Substitutions in a minibinder against a molybdopterin biosynthesis protein

The target was molybdopterin molybdotransferase/molybdopterin-guanine dinucleotide biosynthesis protein B from Pseudomonadota.

Target sequence: MTQRVYGIVGWKNSGKTTLMERVVARIVARGFSVSTVKHAHHEVDVDRPGKDSRRHRDAGAREVMLASSRRWALMHELRGAPEPSLEALLARMSPVDLVLVEGYKRDSHPKVEAHRVGRGAPLIANEDPTVRAVASDAPLAGLHVPNLPLDDADAVADFILAELGLIPAREGAR

Starting binder sequence: GPRRFFLLVSVIDEKGIRNFYGFPFIKDENFSADLFDRQKEYFNKEDLEFLFEFLSLVFSDEDLKDYREKLEAF

Computed backbone of the complex, before any changes:
Amino acid sequence: MTQRVYGIVGWKNSGKTTLMERVVARIVARGFSVSTVKHAHHEVDVDRPGKDSRRHRDAGAREVMLASSRRWALMHELRGAPEPSLEALLARMSPVDLVLVEGYKRDSHPKVEAHRVGRGAPLIANEDPTVRAVASDAPLAGLHVPNLPLDDADAVADFILAELGLIPAREGAR
Amino acid sequence: GPRRFFLLVSVIDEKGIRNFYGFPFIKDENFSADLFDRQKEYFNKEDLEFLFEFLSLVFSDEDLKDYREKLEAF
Repeated sequence: MTQRVYGIVGWKNSGKTTLMERVVARIVARGFSVSTVKHAHHEVDVDRPGKDSRRHRDAGAREVMLASSRRWALMHELRGAPEPSLEALLARMSPVDLVLVEGYKRDSHPKVEAHRVGRGAPLIANEDPTVRAVASDAPLAGLHVPNLPLDDADAVADFILAELGLIPAREGAR
Repeated sequence: GPRRFFLLVSVIDEKGIRNFYGFPFIKDENFSADLFDRQKEYFNKEDLEFLFEFLSLVFSDEDLKDYREKLEAF
């Protein structure tokens, strides 16, 4: 059984973090279990990861772990290997009804884009077919996907849950 | 060259939600200060104390001096 995964993406200051927090709360209130994943990347990584293909460093990553009741941490020393993929991270998680992912724009999971009109940022939805809806602070014309209110976390939660088959699709009523 | 790491952190928050955070970093002269500054955006003091204990399994006290000082001031 594959873990259900959905993303929330958007440019900086698009409201994506607030939307994610609100949507998580609405999904939990509906009785579903949810975990979140965030790539806490920082642009100050001055060495380009994955540039080198040095053969003798393929001895494998060394791992260290510490766990407690509410927390655990796992460290990999990469030794020339790439960062773990989103799929690899998901495989380490306990099963839940869904995982919500903030960021990971390059990955193939379906996403909702958070968007603030008038900020000048282009729609990710126009370039990325994995974006299945846009949640915006004002109506948008000409979208090929549903347009949801950015401030309506219930509507966004309902959309995500229906997309994942956890609730009936709105237009699937008899 | 410098050693590269990926740190995966899992925390159950006050709402009972399990959150996962991936922290790539390079062990350079500023790594522990930088790592603290990135981590303080997501974690309370108790979480950061756990992470300091964890990092102490991998890195020396000298390596973690900046992290410890920032945590004490937090």

Every structure and outcome here reflects a computational prediction of the interface, not a laboratory measurement.

Round 1 tried F6M+L57P, and the binder was predicted to bind more weakly. On its first strand, methionine kept F6's backbone hydrogen bond to target H76 but lost the packing on target L89. In its second helix, proline gave up L57's contacts with target V64 and L66 and may also have distorted the backbone. Either substitution could have been responsible, and the starting design stayed the baseline.

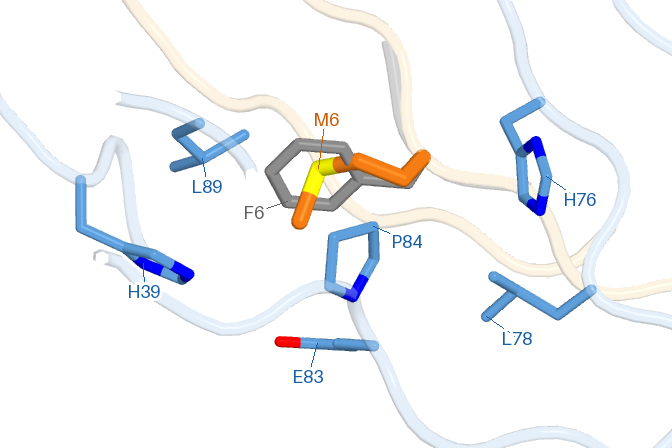
F6M near target H76, E83, P84 and L89, with the old side chain gray, the new one orange and target residues blue. Only one of the repeated predictions is pictured each time, with dashes for its possible hydrogen bonds; only those that persist from model to model count as bonds in the text.

In round 2, L51D+F54A made the modelled interaction much weaker. Binder L51 had only grazed target A73, but F54, on the same second helix, had covered target V64 to L66 and A73 to M75. The variant could not be placed reliably. Removing a ring while adding a charge probably suited this hydrophobic surface poorly.

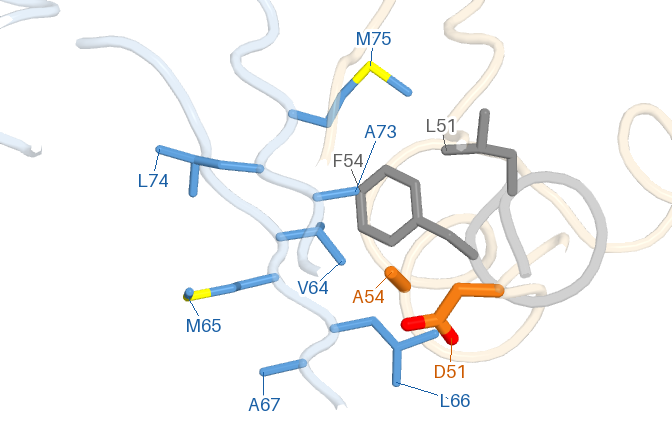
L51D+F54A laid onto the earlier pose, beside target V64, L66, A73 and M75.

Round 3, F6Y+S10K, left predicted affinity about the same. Tyrosine kept the contacts of binder F6 and added target L78, while lysine preserved S10's backbone hydrogen bond and packing with target W72. Binder L7 gained target M75 and binder F20 lost target W72, but the strand pairing survived. Neither substitution was kept.

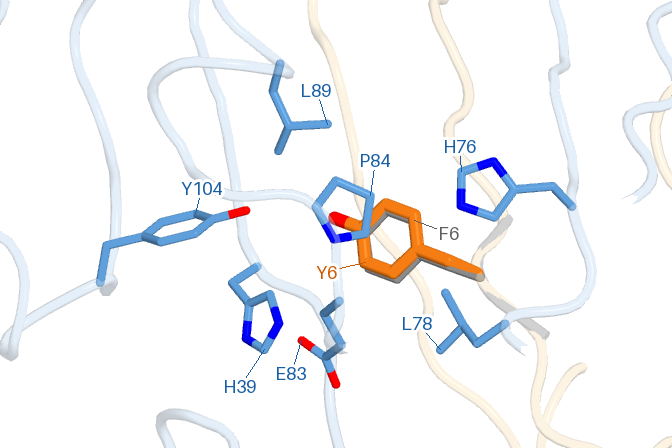
F6Y among target H76, L78, E83, P84 and L89.

With E46Q+F54V in round 4, the modelled interaction was essentially unchanged. Binder position 46 only brushed target R71 either way. Valine retained just target L66 and A73 from F54's broad footprint, but binder L7 and L55 picked up target M75, and binder F50 reached target A73. These neighbours may have compensated for the smaller side chain. The baseline stood.

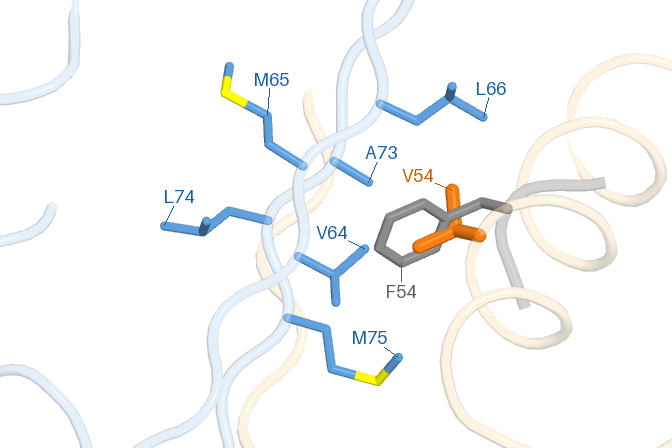
F54V facing target V64, L66, A73 and M75.

Round 5 introduced F5I, whose predicted effect was neutral. Isoleucine still lay against target M75 but no longer reached target E77, and binder F25 also lost its contact with that methionine. The ring at this first-strand position therefore seemed dispensable, though the substitution was not adopted.

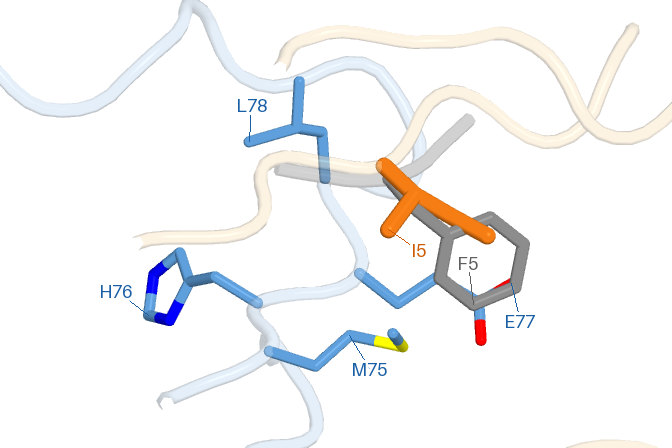
F5I beside target M75 and E77.

In round 6, N19D+E46V made no appreciable difference to predicted affinity. On the binder's second strand, aspartate hydrogen-bonded to target T36 as asparagine had, and valine stayed at the fringe of target R71. Binder L7 again met target M75, and the baseline was retained.

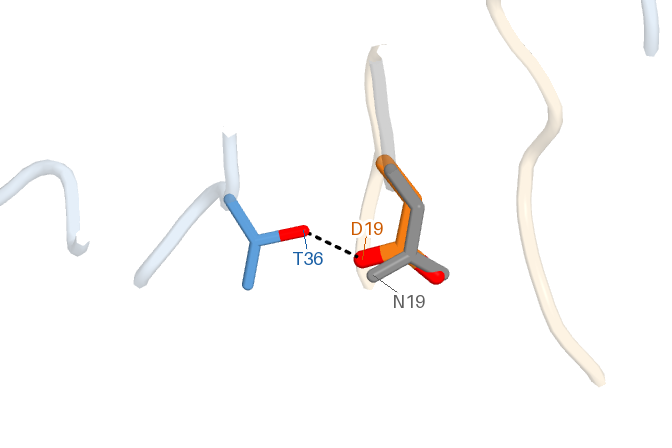
N19D next to target T36.

Round 7 tested L8A, and the binder was predicted to bind about as tightly as before. Alanine lost target L89 but kept the packing on target W72 and the backbone hydrogen bond to target L74. Binder L7 and F50 gained target M75 and A73, respectively. Backbone pairing may have mattered more here than side-chain size. The baseline kept its leucine.

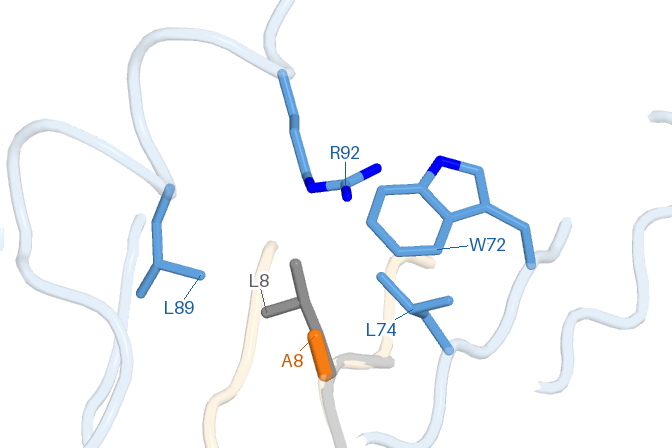
L8A near target W72, L74 and L89.

For F23P+E46L in round 8, predicted affinity was far lower. Binder F23 had rested on target A40, E46 had scarcely reached target R71, and the variant yielded no dependable binding geometry. Since position 46 had tolerated glutamine and valine, proline was the likelier cause. Its constrained backbone could have disturbed the second strand right beside binder G22, which paired with target K38 and A40.

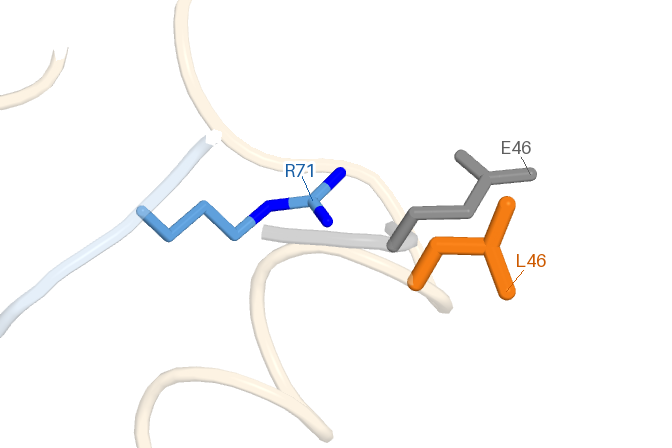
E46L laid onto the earlier pose, beside target R71.

Round 9 brought N19H+R38I, and the binder was predicted to bind more tightly. Histidine kept the hydrogen bond to target T36. In the binder's first helix, isoleucine lost R38's hydrogen bond to the target A40 backbone but still lay against target H42. Binder L7 gained target M75, as it had in several neutral rounds. The contacts did not explain the gain or single out either substitution, and both entered the new baseline.

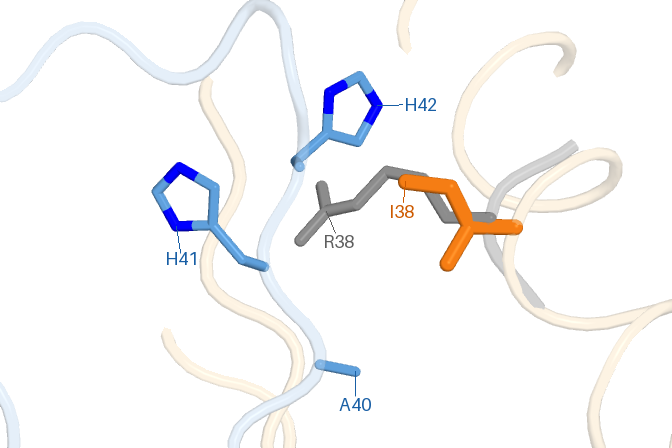
R38I beside target A40, H41 and H42.

In round 10, L57A left the modelled interaction about as strong as that of the new baseline. Alanine let go of target V64 and L66, so this packing appeared expendable. In hindsight, the setback in round 1 more plausibly came from proline itself or from F6M than from losing the leucine. L57A was not carried forward.

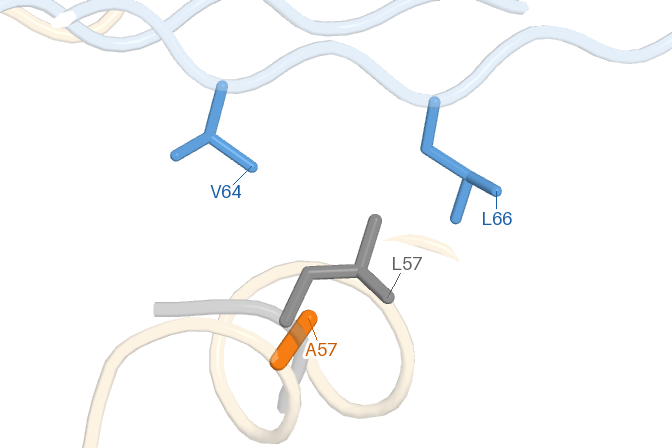
L57A opposite target V64 and L66.

Round 11 combined L7Y+D13E, and the predicted effect was negative. Binder L7 had touched target M75, but Y7 took over F6's role, pairing with target H76 and contacting target E83, P84 and L89, with an added hydrogen bond to target Y104. Binder D13 had hardly met target R70, whereas E13 paired with its backbone. Meanwhile, binder R4 lost target L78 and replaced binder R3 in the salt bridge to target E77. The first strand had apparently slipped by one residue into a less favorable register.

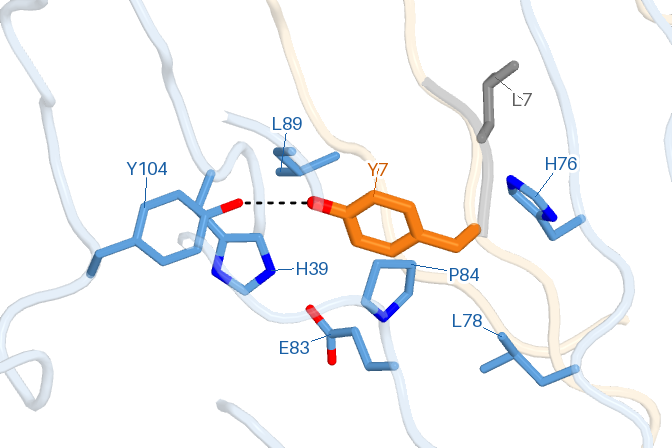
L7Y near target H76, E83, P84, L89 and Y104, with the old binder laid onto the new pose.

Round 12, G22L+E46D, held predicted affinity roughly level. Leucine preserved the second strand's backbone bonds to target K38 and A40 and added packing on target H39 and L89. The shorter aspartate lost the salt bridge that binder E46 made with target R71 in this baseline. A gain and a loss may have cancelled, or both may have been unimportant. The pair was dropped.

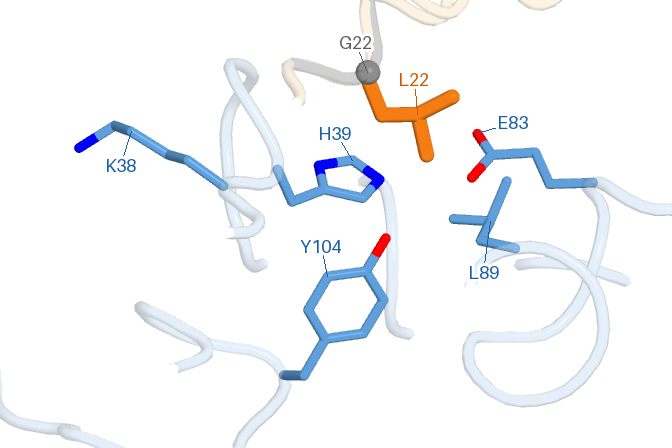
G22L among target K38, H39 and L89.

With F50I in round 13, the modelled interaction got weaker. From the binder's second helix, F50 had spanned target L66, R71 and W72, of which isoleucine reached only R71. Binder E53 also lost target L66. The shorter, branched side chain probably could not cover the surface that the flat ring had.

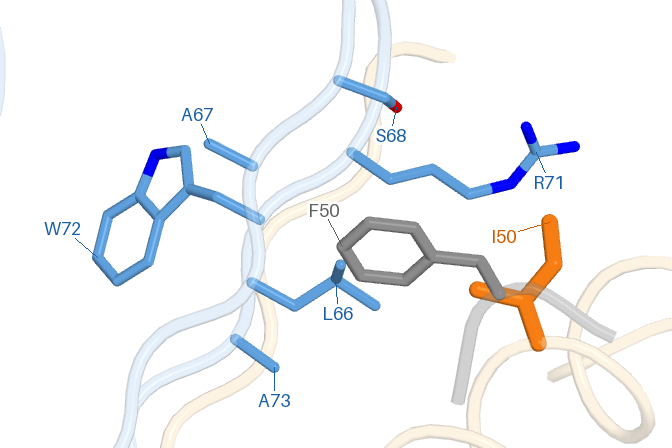
F50I facing target L66, R71 and W72.

Round 14 made the substitution F20Y, and predicted affinity was higher. This second-strand residue kept its backbone bonds to target T36 and K38 and its packing on target V37, W72 and M93. It also gained contact with target S35 and a hydrogen bond to the target S94 backbone. The hydroxyl seemed to add a polar anchor without unseating the ring, and F20Y joined N19H+R38I in the baseline.

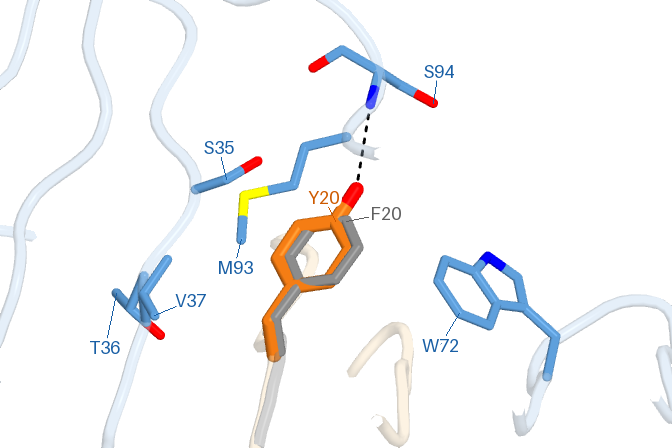
F20Y among target S35, V37, W72, M93 and S94.

In round 15, R18L gave a binder predicted to bind more weakly. Leucine kept the backbone pairing with target T36, but nearby binder Y20 lost its new contacts with target S35 and S94. Binder S10 gained a hydrogen bond to target W72, evidently too little to compensate. The cost may have been indirect, through the seating of the tyrosine, and R18 stayed.

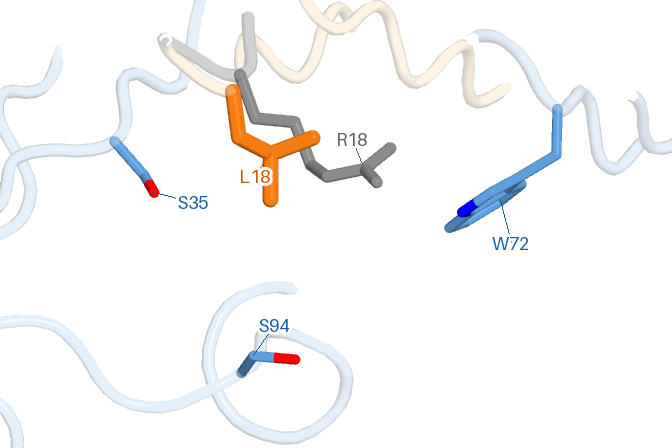
R18L with target S35, W72 and S94.

Round 16 paired F5R+F50T, with a strongly negative predicted effect. Binder F5 had lain against target M75 and E77, and binder F50 against target L66 and R71 to A73. No trustworthy arrangement emerged once both were polar. The result fitted the sensitivity of position 50 in round 13, although a charge beside target M75 could also have contributed.

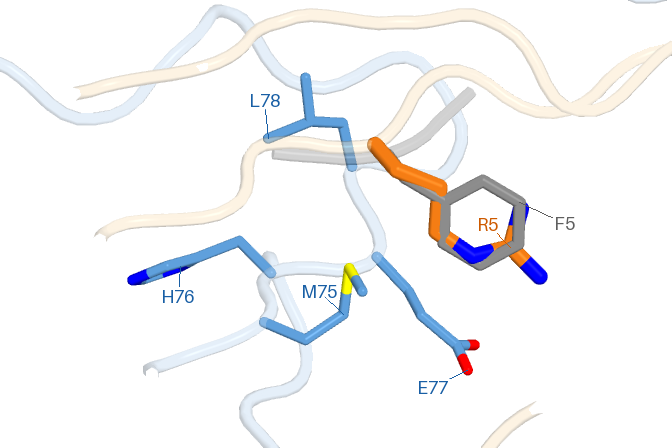
F5R beside target M75 and E77.

In round 17, Y42E left predicted affinity much as it was. On the binder's first helix, tyrosine had leaned on target K38 and A40. Glutamate lost the alanine but kept the lysine and formed a salt bridge with it, apparently an even trade. The baseline did not change.

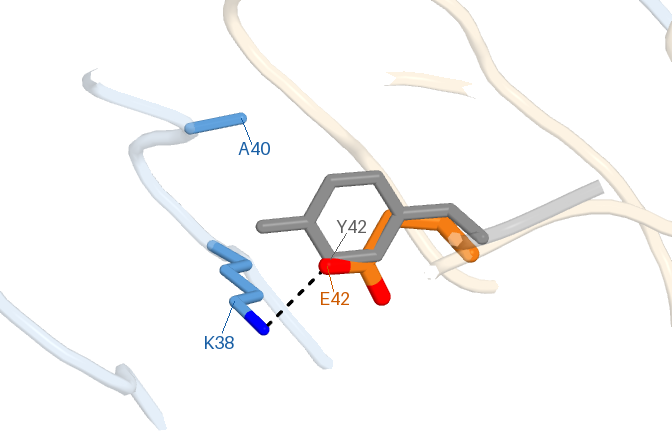
Y42E near target K38 and A40.

The best design overall was the round 14 baseline, N19H+F20Y+R38I, which had a confidently modelled interface and was predicted to bind much more tightly than the starting binder.

Final binder sequence: GPRRFFLLVSVIDEKGIRHYYGFPFIKDENFSADLFDIQKEYFNKEDLEFLFEFLSLVFSDEDLKDYREKLEAF

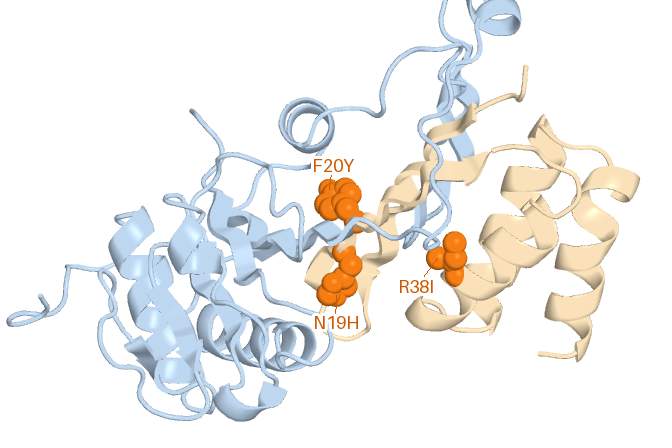
The whole final complex, with the target pale blue, the binder pale orange and the side chains of N19H+F20Y+R38I as orange spheres.

Taken together, the predictions favored a binder that paired its strands with the target's backbone in a particular register: binder R4, F6, L8, S10 and I12 along target L78 to R70, and binder R18, Y20 and G22 along target T36 to A40. They favored tyrosine at binder position 20, with its ring on target V37, W72 and M93 and a hydrogen bond to target S94. They also preferred arginine to leucine at binder position 18, and favored binder H19 and I38, which were tested only together.

On the binder's second helix, the predictions favored an aromatic ring at position 50 and accepted phenylalanine or valine at 54, facing the hydrophobic surface around target L66 and A73. Binder positions 5, 8 and 57 tolerated smaller nonpolar side chains, 6 accepted either aromatic residue tried, and 42 accepted glutamate. The changes to avoid, all inferred from paired substitutions, were proline within an interface strand or helix, substitutions that shifted the strand register, and charged, polar or very small residues in place of the hydrophobic group at binder positions 5, 50, 51 and 54.